# Side-chain swaps in an antibody Fv against ribosomal silencing factor RsfS

The site on ribosomal silencing factor RsfS poses a problem of mixed chemistry. Aliphatic and aromatic side chains lie among charged groups and exposed loop backbone, so an antibody has to cover a greasy surface without stranding the polar atoms around it. All structures here were computed, and every verdict on binding is a prediction from a modeled interface, not a measurement.

Target sequence: MESLEIAKIAAQTAHEVKADDVLILDVRDMTTVCDYFVIASAPTRIQTKDIARKMEQALEIEGVAKSRIQGRDEASWILLDYGMVVLHVFLTQEREFYDLEGRWSDAEIIFDSNTLSV

Starting Fv: VH: EVQLVESGGGVVQPGRSLRLSCAASGFTFSSYAMHWVRQAPGKGLEWVAVIWDDGSKKYYADSVKGRFTISRDNSKSTLYLQMNNLRAEDTAVYYCARDLGSNTIFLYLGEYILLYWGQGTLVTVSS VL: QSVLTQPPSVSAAPGQKVTISCSGSSSNTDSLTVSWYQQLPGTAPKLLIYDNNKRPSGIPDRFSGSKSGTSATLGITGLQTGDEADYYCGTTIRKIMTEVFGGGTKLTVL

Predicted starting complex, target first:
């Protein structure tokens, strides 16, 4: 499965489970680390854990093997590493503080849940 | 207390190999990216290599790419630098350093921050 | 061509202020994020500033950092003779996820 397809499944799953401000950033021209970041947030730690679990389940159904998970216990910033796609699920205030998308602001946004709604 | 202790330096002839070690203590080694930085006598700092916390990603300065290999053994809390085909310009004090960020998370901010440094080990390459 | 350029030396009297510049090339530094390191004679480097302007624990506030465009500046106020050292800026090249240092600046306190 291509990395863009993985990113889209993860982003759509996050959106379906009511994650806030879901983005896909295309970082292929900015770094060799990976192809895409998927970024989402929620106001509570319970919600961030649920979003991350649902994204994992959706990708497991598609046969996509996860490499690593970090930050699940604290749930303030959960990282799900699928190799060329890296998922970031933030508590809202942590997203604002670290400003991951601002640090990568030259990246093309190829999915934005706020432009998809009604 | 965070401690980083380099070892394995010495005098070697050009073309030979040497392996450096950095023993880490006082923190969860497997949670941090680790760096090697060198400094030739009387010169500035030159960054050499990084290995991410789980060993999944390794990056090198152009000056050492293809000759040096960074590695880690998280079960032994030890960082390594294998230096092959050594040249006179590789003569330097070699420091290991720990990145600031606990977890890969901070590495995705796109910034390395070398917070803790060892005292260095001297490598001299001379004929 | 160095990615980061620093003056080779600066000097000032005790109690005064000094600034040390770090200039990036436009191709690698449009979103410049800089760390600063102090190296006292005969010692390992020490982190002074990260993320352009943040101080790690234990660094006094007379050390400050700032950024304007592709240039970063380390400021040191209330100079002490113990501040005589080499100072290096460093930045991450995100395209290839490597680090580079500037050439270093020798501070002399007269």

Residues are numbered sequentially along each chain, not by an antibody scheme. Each round was built on and compared with the current lead, initially the starting Fv.

Round 1. The swap was M to V at light-chain position 97 in CDR-L3, where methionine rested against target V33. The variant was predicted to bind more weakly and was dropped. Valine still touched V33, but the pose moved and heavy-chain T104 lost its hydrogen bond and packing with target R68. The shorter, branched side chain may have kept its contact only by displacing the antibody.

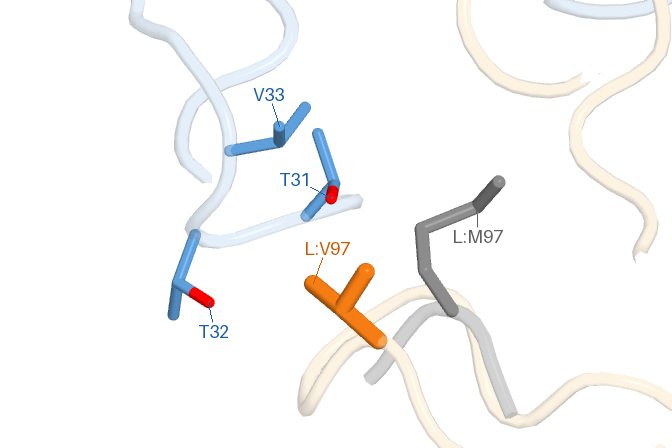
M to V at light-chain position 97 beside target T31, T32 and V33, with the old side chain gray, the new one orange and the target blue. Here and below, any dashes link polar atoms that lie close in one sampled model; only those that persist from model to model count as bonds in the text.

Round 2. Two heavy-chain swaps came together: Y to T at position 59 in CDR-H2 and N to L at position 103 in CDR-H3. The tyrosine had grazed target T32 and V33, and the asparagine had packed against target Q70. Predicted affinity fell sharply, and the lead stood. Threonine made no lasting contact, leucine only brushed target R68, and heavy-chain T104 lost hydrogen bonds to R68 and Q70. Disruption of this polar cluster probably mattered, though either swap could have caused it.

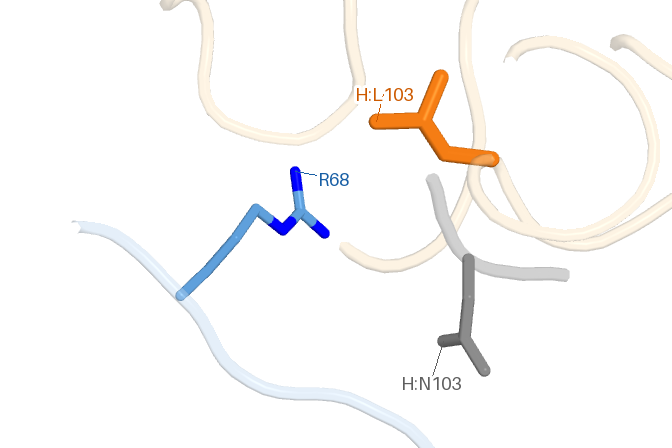
N to L at heavy-chain position 103 near target R68, with the old binder laid onto the new pose.

Round 3. K to R at heavy-chain position 57 in CDR-H2 was paired with T to K at light-chain position 29 in CDR-L1. The original lysine lay against target V33, while the threonine had no stable partner. The pair came out ahead in the prediction and became the current lead. Arginine kept the V33 packing, formed a salt bridge with target D81 and hydrogen-bonded to the backbone of target V33 and G83. The new lysine reached target D106, and heavy-chain Y108 gained a hydrogen bond to D81. Arginine's branched tip can serve several acceptors at once, a plausible source of the gain, but it was not tested alone.

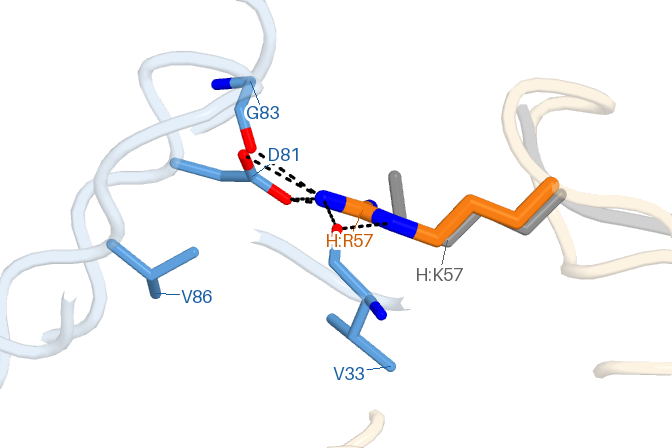
K to R at heavy-chain position 57, with target V33, D81, G83 and V86.

Round 4. The light chain took K to I at position 29 and K to S at position 95 in CDR-L3. The first lysine had touched target D106; the second had packed on target M30 and made backbone-to-backbone hydrogen bonds with M30 and T32. The swaps were predicted to be harmful together and were discarded. Serine preserved the backbone bonds but not the packing, and isoleucine found no partner. Lost side-chain contact or lost positive charge could explain the decline.

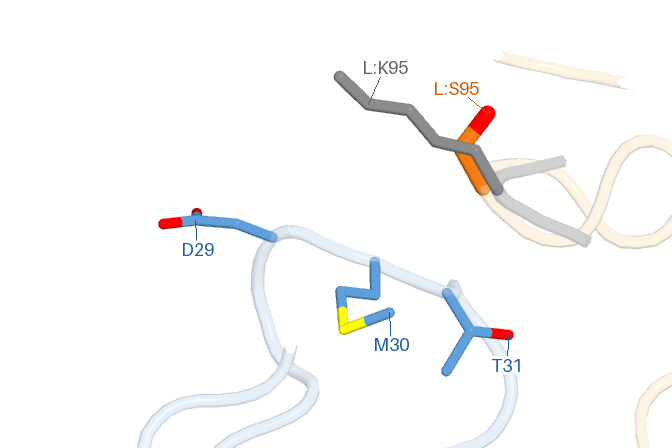
K to S at light-chain position 95, with target D29, M30 and T31.

Round 5. This round combined N to H at heavy-chain position 103, which by then only skimmed target Q70, with R to Y at light-chain position 94 in CDR-L3. That arginine had packed against target W104 and hydrogen-bonded to target T31 and the backbone of target R103. The design came out far behind in the prediction and was set aside. Histidine gained a hydrogen bond to Q70, and tyrosine bonded to T31 and R103, but the W104 packing vanished. Heavy-chain Y108 also lost contacts with target H88 and W104. Loosening around W104 may have outweighed the new bonds.

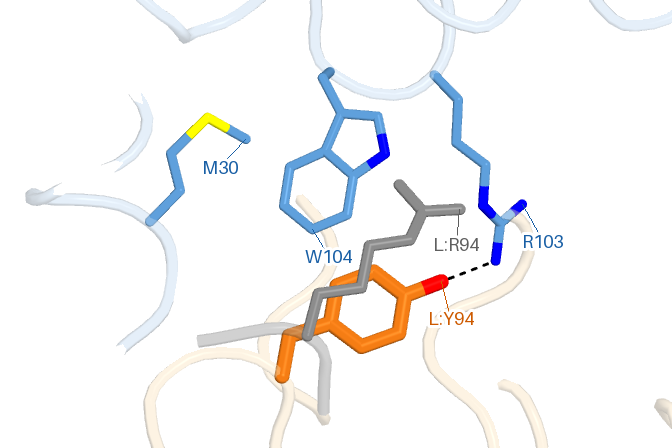
R to Y at light-chain position 94, with target M30, R103 and W104.

Round 6. A single swap, K to W at light-chain position 95, replaced the lysine that lay against target M30 and paired with the backbone of M30 and T32. It was predicted to bind much more weakly, leaving the lead unchanged. Only the backbone bond to M30 survived. The bulky, rigid indole probably could not settle against this loop as a flexible lysine did.

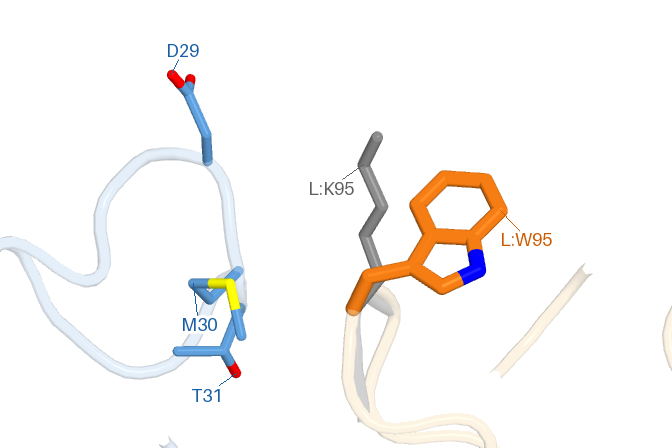
K to W at light-chain position 95, with target D29, M30 and T31.

Round 7. R to H at heavy-chain position 57 accompanied K to H at light-chain position 95. The arginine had engaged target V33, D81 and G83, and the lysine target M30 and T32. Predicted affinity fell, and neither swap was kept. Heavy-chain H57 retained only the V33 packing, while light-chain H95 made glancing contacts without the backbone bonds. Histidine is shorter and mostly neutral, so it may have served poorly in either place.

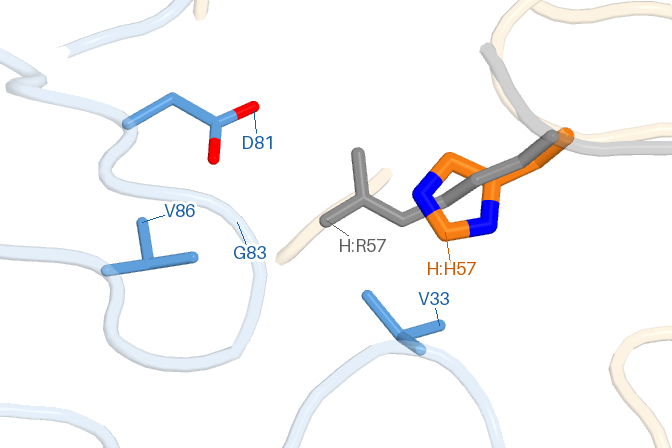
R to H at heavy-chain position 57, with target V33, D81, G83 and V86.

Round 8. The swaps were Y to E at heavy-chain position 108 in CDR-H3 and D to E at light-chain position 51 in CDR-L2. The tyrosine had sat among target V33, L79, V86 and H88, with hydrogen bonds to target D81 and W104. The aspartate had formed a salt bridge with target R103. The pair was predicted to be very harmful and was dropped. No reliable pose emerged, so new contacts could not be assigned. A carboxylate in a hydrophobic patch beside D81 was the likelier problem on chemical grounds alone.

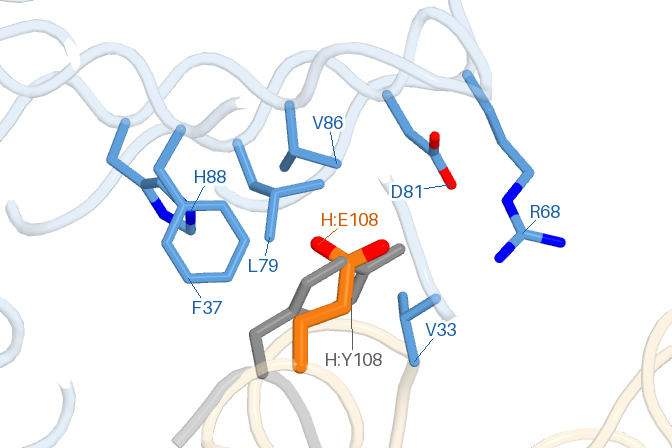
Y to E at heavy-chain position 108, with target V33, F37, R68, L79, D81, V86 and H88.

Round 9. I to R at heavy-chain position 105 in CDR-H3 replaced a side chain that packed against target W77 and Y98. Predicted affinity rose, and the variant became the current lead. Arginine lay along target Q70, W77 and L79, bonding through its own backbone to Q70 and also to the backbone of W77. Neighboring heavy-chain F106 settled against W77 and Y98, though heavy-chain Y108 lost its bond to target D81. The long side chain seemed to supply both nonpolar packing and a polar anchor that isoleucine lacked.

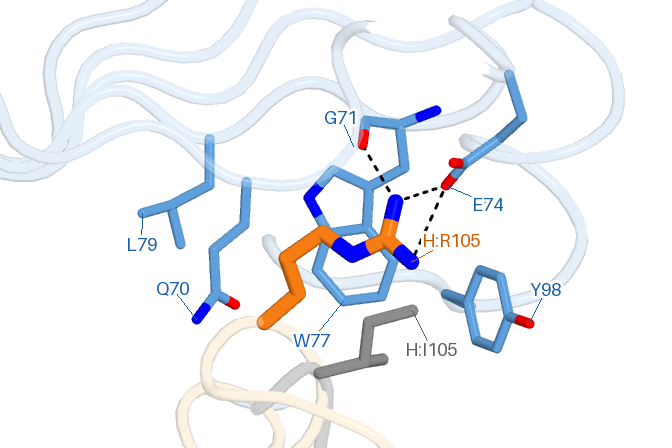
I to R at heavy-chain position 105, with target Q70, G71, E74, W77, L79 and Y98.

Round 10. Y to H at heavy-chain position 59 changed a ring that only grazed target V33. The swap was predicted to be harmless but brought no gain, so tyrosine stayed. Histidine made the same faint contact, suggesting that this edge position could accept a smaller ring.

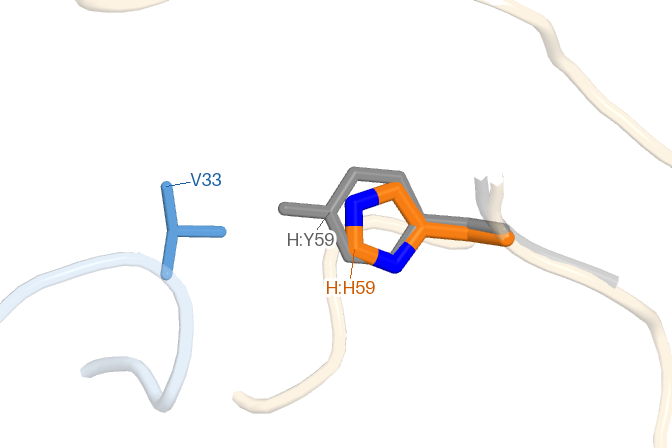
Y to H at heavy-chain position 59 beside target V33.

Round 11. The swap was S to D at heavy-chain position 31 in CDR-H1, where serine had no lasting target contact. Predicted affinity held about level, and the lead stood. Aspartate also found no partner, so its charge presumably lay too far away to matter.

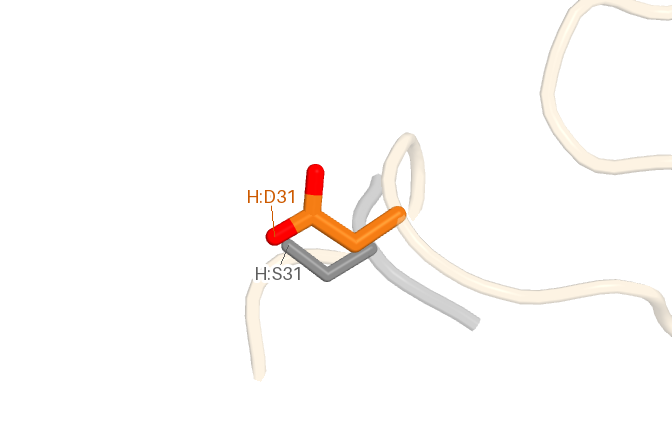
S to D at heavy-chain position 31, with no target residue close enough to be drawn.

Round 12. G to V at heavy-chain position 110 in CDR-H3 came with D to L at light-chain position 51. The glycine had brushed target W104, and the aspartate had paired with target R103. This design was predicted to bind far more weakly and was discarded. Valine packed on W104 and leucine on R103, but the salt bridge was gone, as was the backbone bond from light-chain K95 to target T32. The added packing apparently could not repay those losses, and replacing glycine may also have strained the loop.

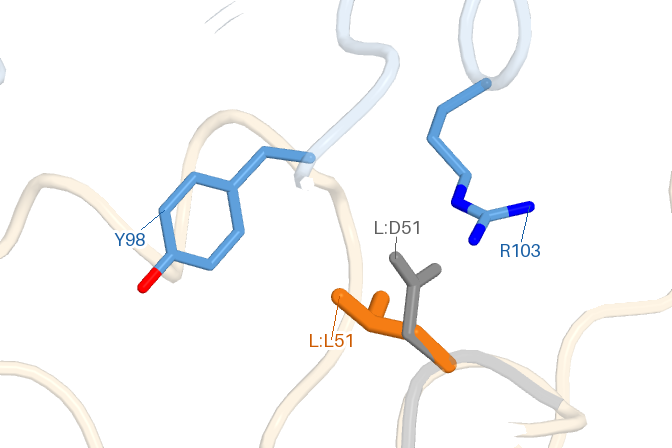
D to L at light-chain position 51 near target Y98 and R103, with the old binder laid onto the new pose.

Round 13. F to I at heavy-chain position 106 in CDR-H3 replaced a ring resting on target W77 and Y98. The variant came out about even in the prediction and was not carried forward. Isoleucine kept only the Y98 contact, suggesting that an aromatic ring was not essential here.

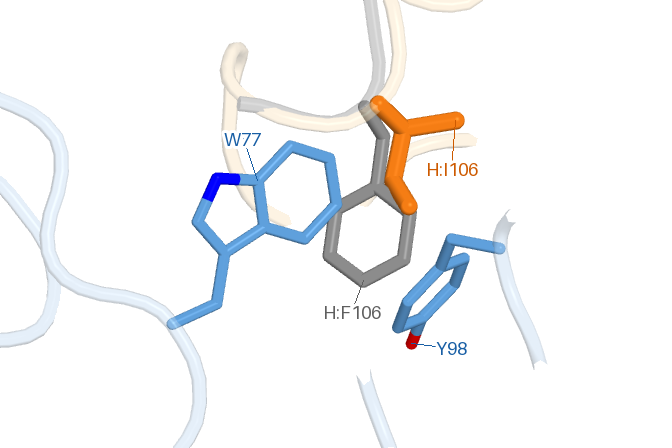
F to I at heavy-chain position 106, with target W77 and Y98.

Round 14. R to I at heavy-chain position 105 was combined with R to L at light-chain position 94. The first arginine had engaged target Q70, W77 and L79, and the second target T31, R103 and W104. Predicted affinity fell steeply, and both arginines stayed. The pose moved, isoleucine had no stable contact, and several heavy-chain contacts with Q70 disappeared. Leucine kept T31 and W104 but lost the bond to the R103 backbone. Undoing round 9 probably explained part of the fall, and the missing light-chain hydrogen bond may have added to it.

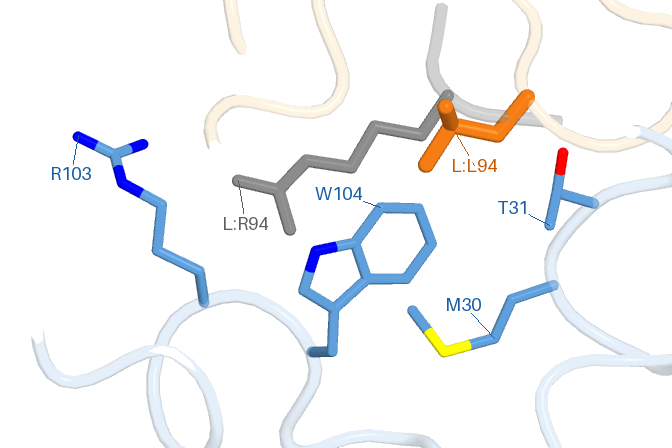
R to L at light-chain position 94, with target M30, T31, R103 and W104.

Round 15. The swaps were Y to M at heavy-chain position 108 and T to I at light-chain position 33 in CDR-L1. The tyrosine had packed against target V33, F37, L79, V86 and H88, while the threonine had no steady partner. The pair was predicted to bind more tightly and became the current lead. Methionine kept that packing except for L79, along with the backbone bond to target W104. Heavy-chain T104 took up L79, and heavy-chain L109 reached target L100. Flexible methionine may have fitted the patch more easily. Isoleucine made no lasting target contact, but an indirect contribution could not be excluded.

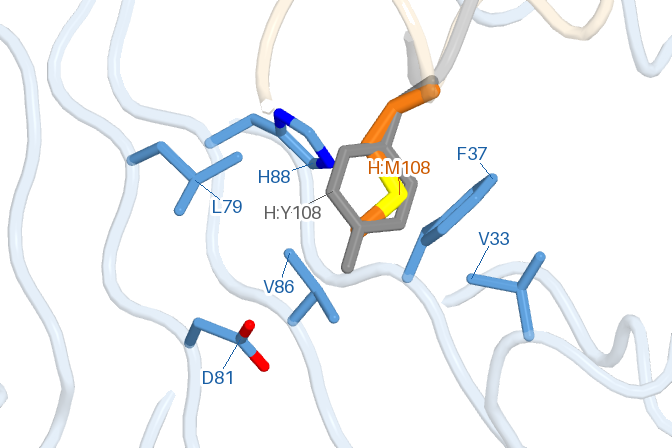
Y to M at heavy-chain position 108, with target V33, F37, L79, D81, V86 and H88.

Round 16. M to L at heavy-chain position 108 was paired with R to G at light-chain position 94. The methionine had spanned target V33, F37, V86 and H88, and the arginine had held target T31, R103 and W104. The result came out far behind in the prediction, and the lead stood. Leucine packed only on F37, though its backbone still bonded to W104. Glycine kept just the bond to T31, and light-chain D51 lost its salt bridge with R103. Leucine's shorter reach and the missing arginine side chain could both have contributed.

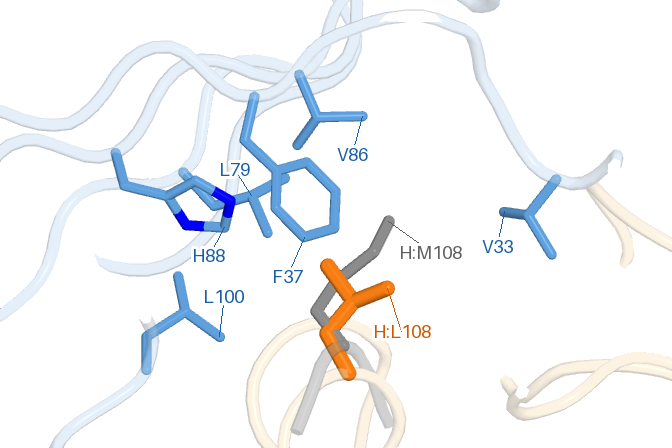
M to L at heavy-chain position 108, with target V33, F37, L79, V86, H88 and L100.

Round 17. CDR-H2 took D to T at heavy-chain position 53 and Y to F at heavy-chain position 59. The aspartate had hydrogen-bonded to target Q70, and the tyrosine had skimmed target T32 and V33. Together they were predicted to be harmful and were not kept. Threonine only brushed Q70, and phenylalanine only T32. Since position 59 had tolerated histidine, the lost hydrogen bond was the likelier cause.

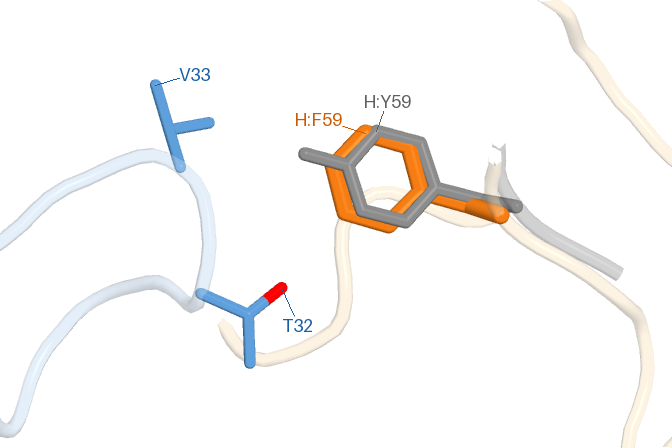
Y to F at heavy-chain position 59, with target T32 and V33.

The best design overall was the lead from round 15, predicted to bind far more tightly than the starting Fv through a confidently modeled interface. It carried heavy-chain R57, R105 and M108 and light-chain K29 and I33, although neither light-chain residue made a steady target contact in the final model.

Final Fv: VH: EVQLVESGGGVVQPGRSLRLSCAASGFTFSSYAMHWVRQAPGKGLEWVAVIWDDGSRKYYADSVKGRFTISRDNSKSTLYLQMNNLRAEDTAVYYCARDLGSNTRFLMLGEYILLYWGQGTLVTVSS VL: QSVLTQPPSVSAAPGQKVTISCSGSSSNKDSLIVSWYQQLPGTAPKLLIYDNNKRPSGIPDRFSGSKSGTSATLGITGLQTGDEADYYCGTTIRKIMTEVFGGGTKLTVL

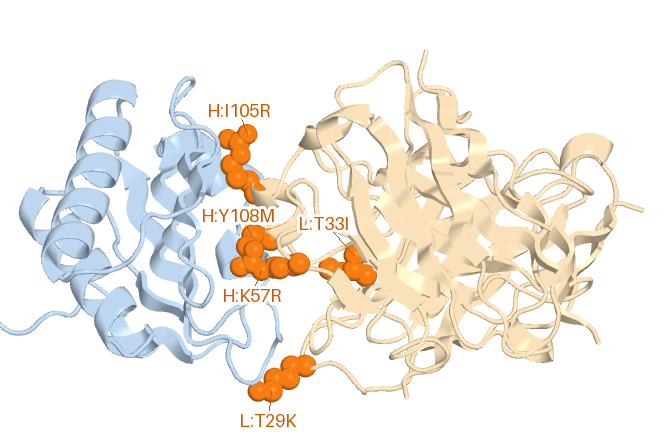
The whole final complex, with the target pale blue, the binder pale orange and side chains that differ from the start as orange spheres.

For this target, the predictions favored a hydrophobic center surrounded by long side chains that could both pack and hydrogen-bond. In the heavy chain, that meant a far-reaching, uncharged residue such as methionine at position 108 for target V33, F37, V86 and H88, with nonpolar residues at 106 and 109 against target W77 and Y98. Arginine at 105, along target W77 and L79, was the only gain isolated by a single swap. Arginine at 57 suited target D81 and the nearby backbone, while polar residues at 53, 54 and 104 served target Q70 and R68.

In the light chain, the predictions favored aspartate at 51 for target R103, arginine at 94 against target W104, lysine at 95 along the target M30 to T32 loop, and methionine at 97 on target V33. They disfavored tryptophan at 95 and valine at 97. On the weaker evidence of paired swaps, they also argued against placing an acid in the hydrophobic center, replacing light-chain R94, or trading salt bridges and hydrogen bonds for nonpolar contact.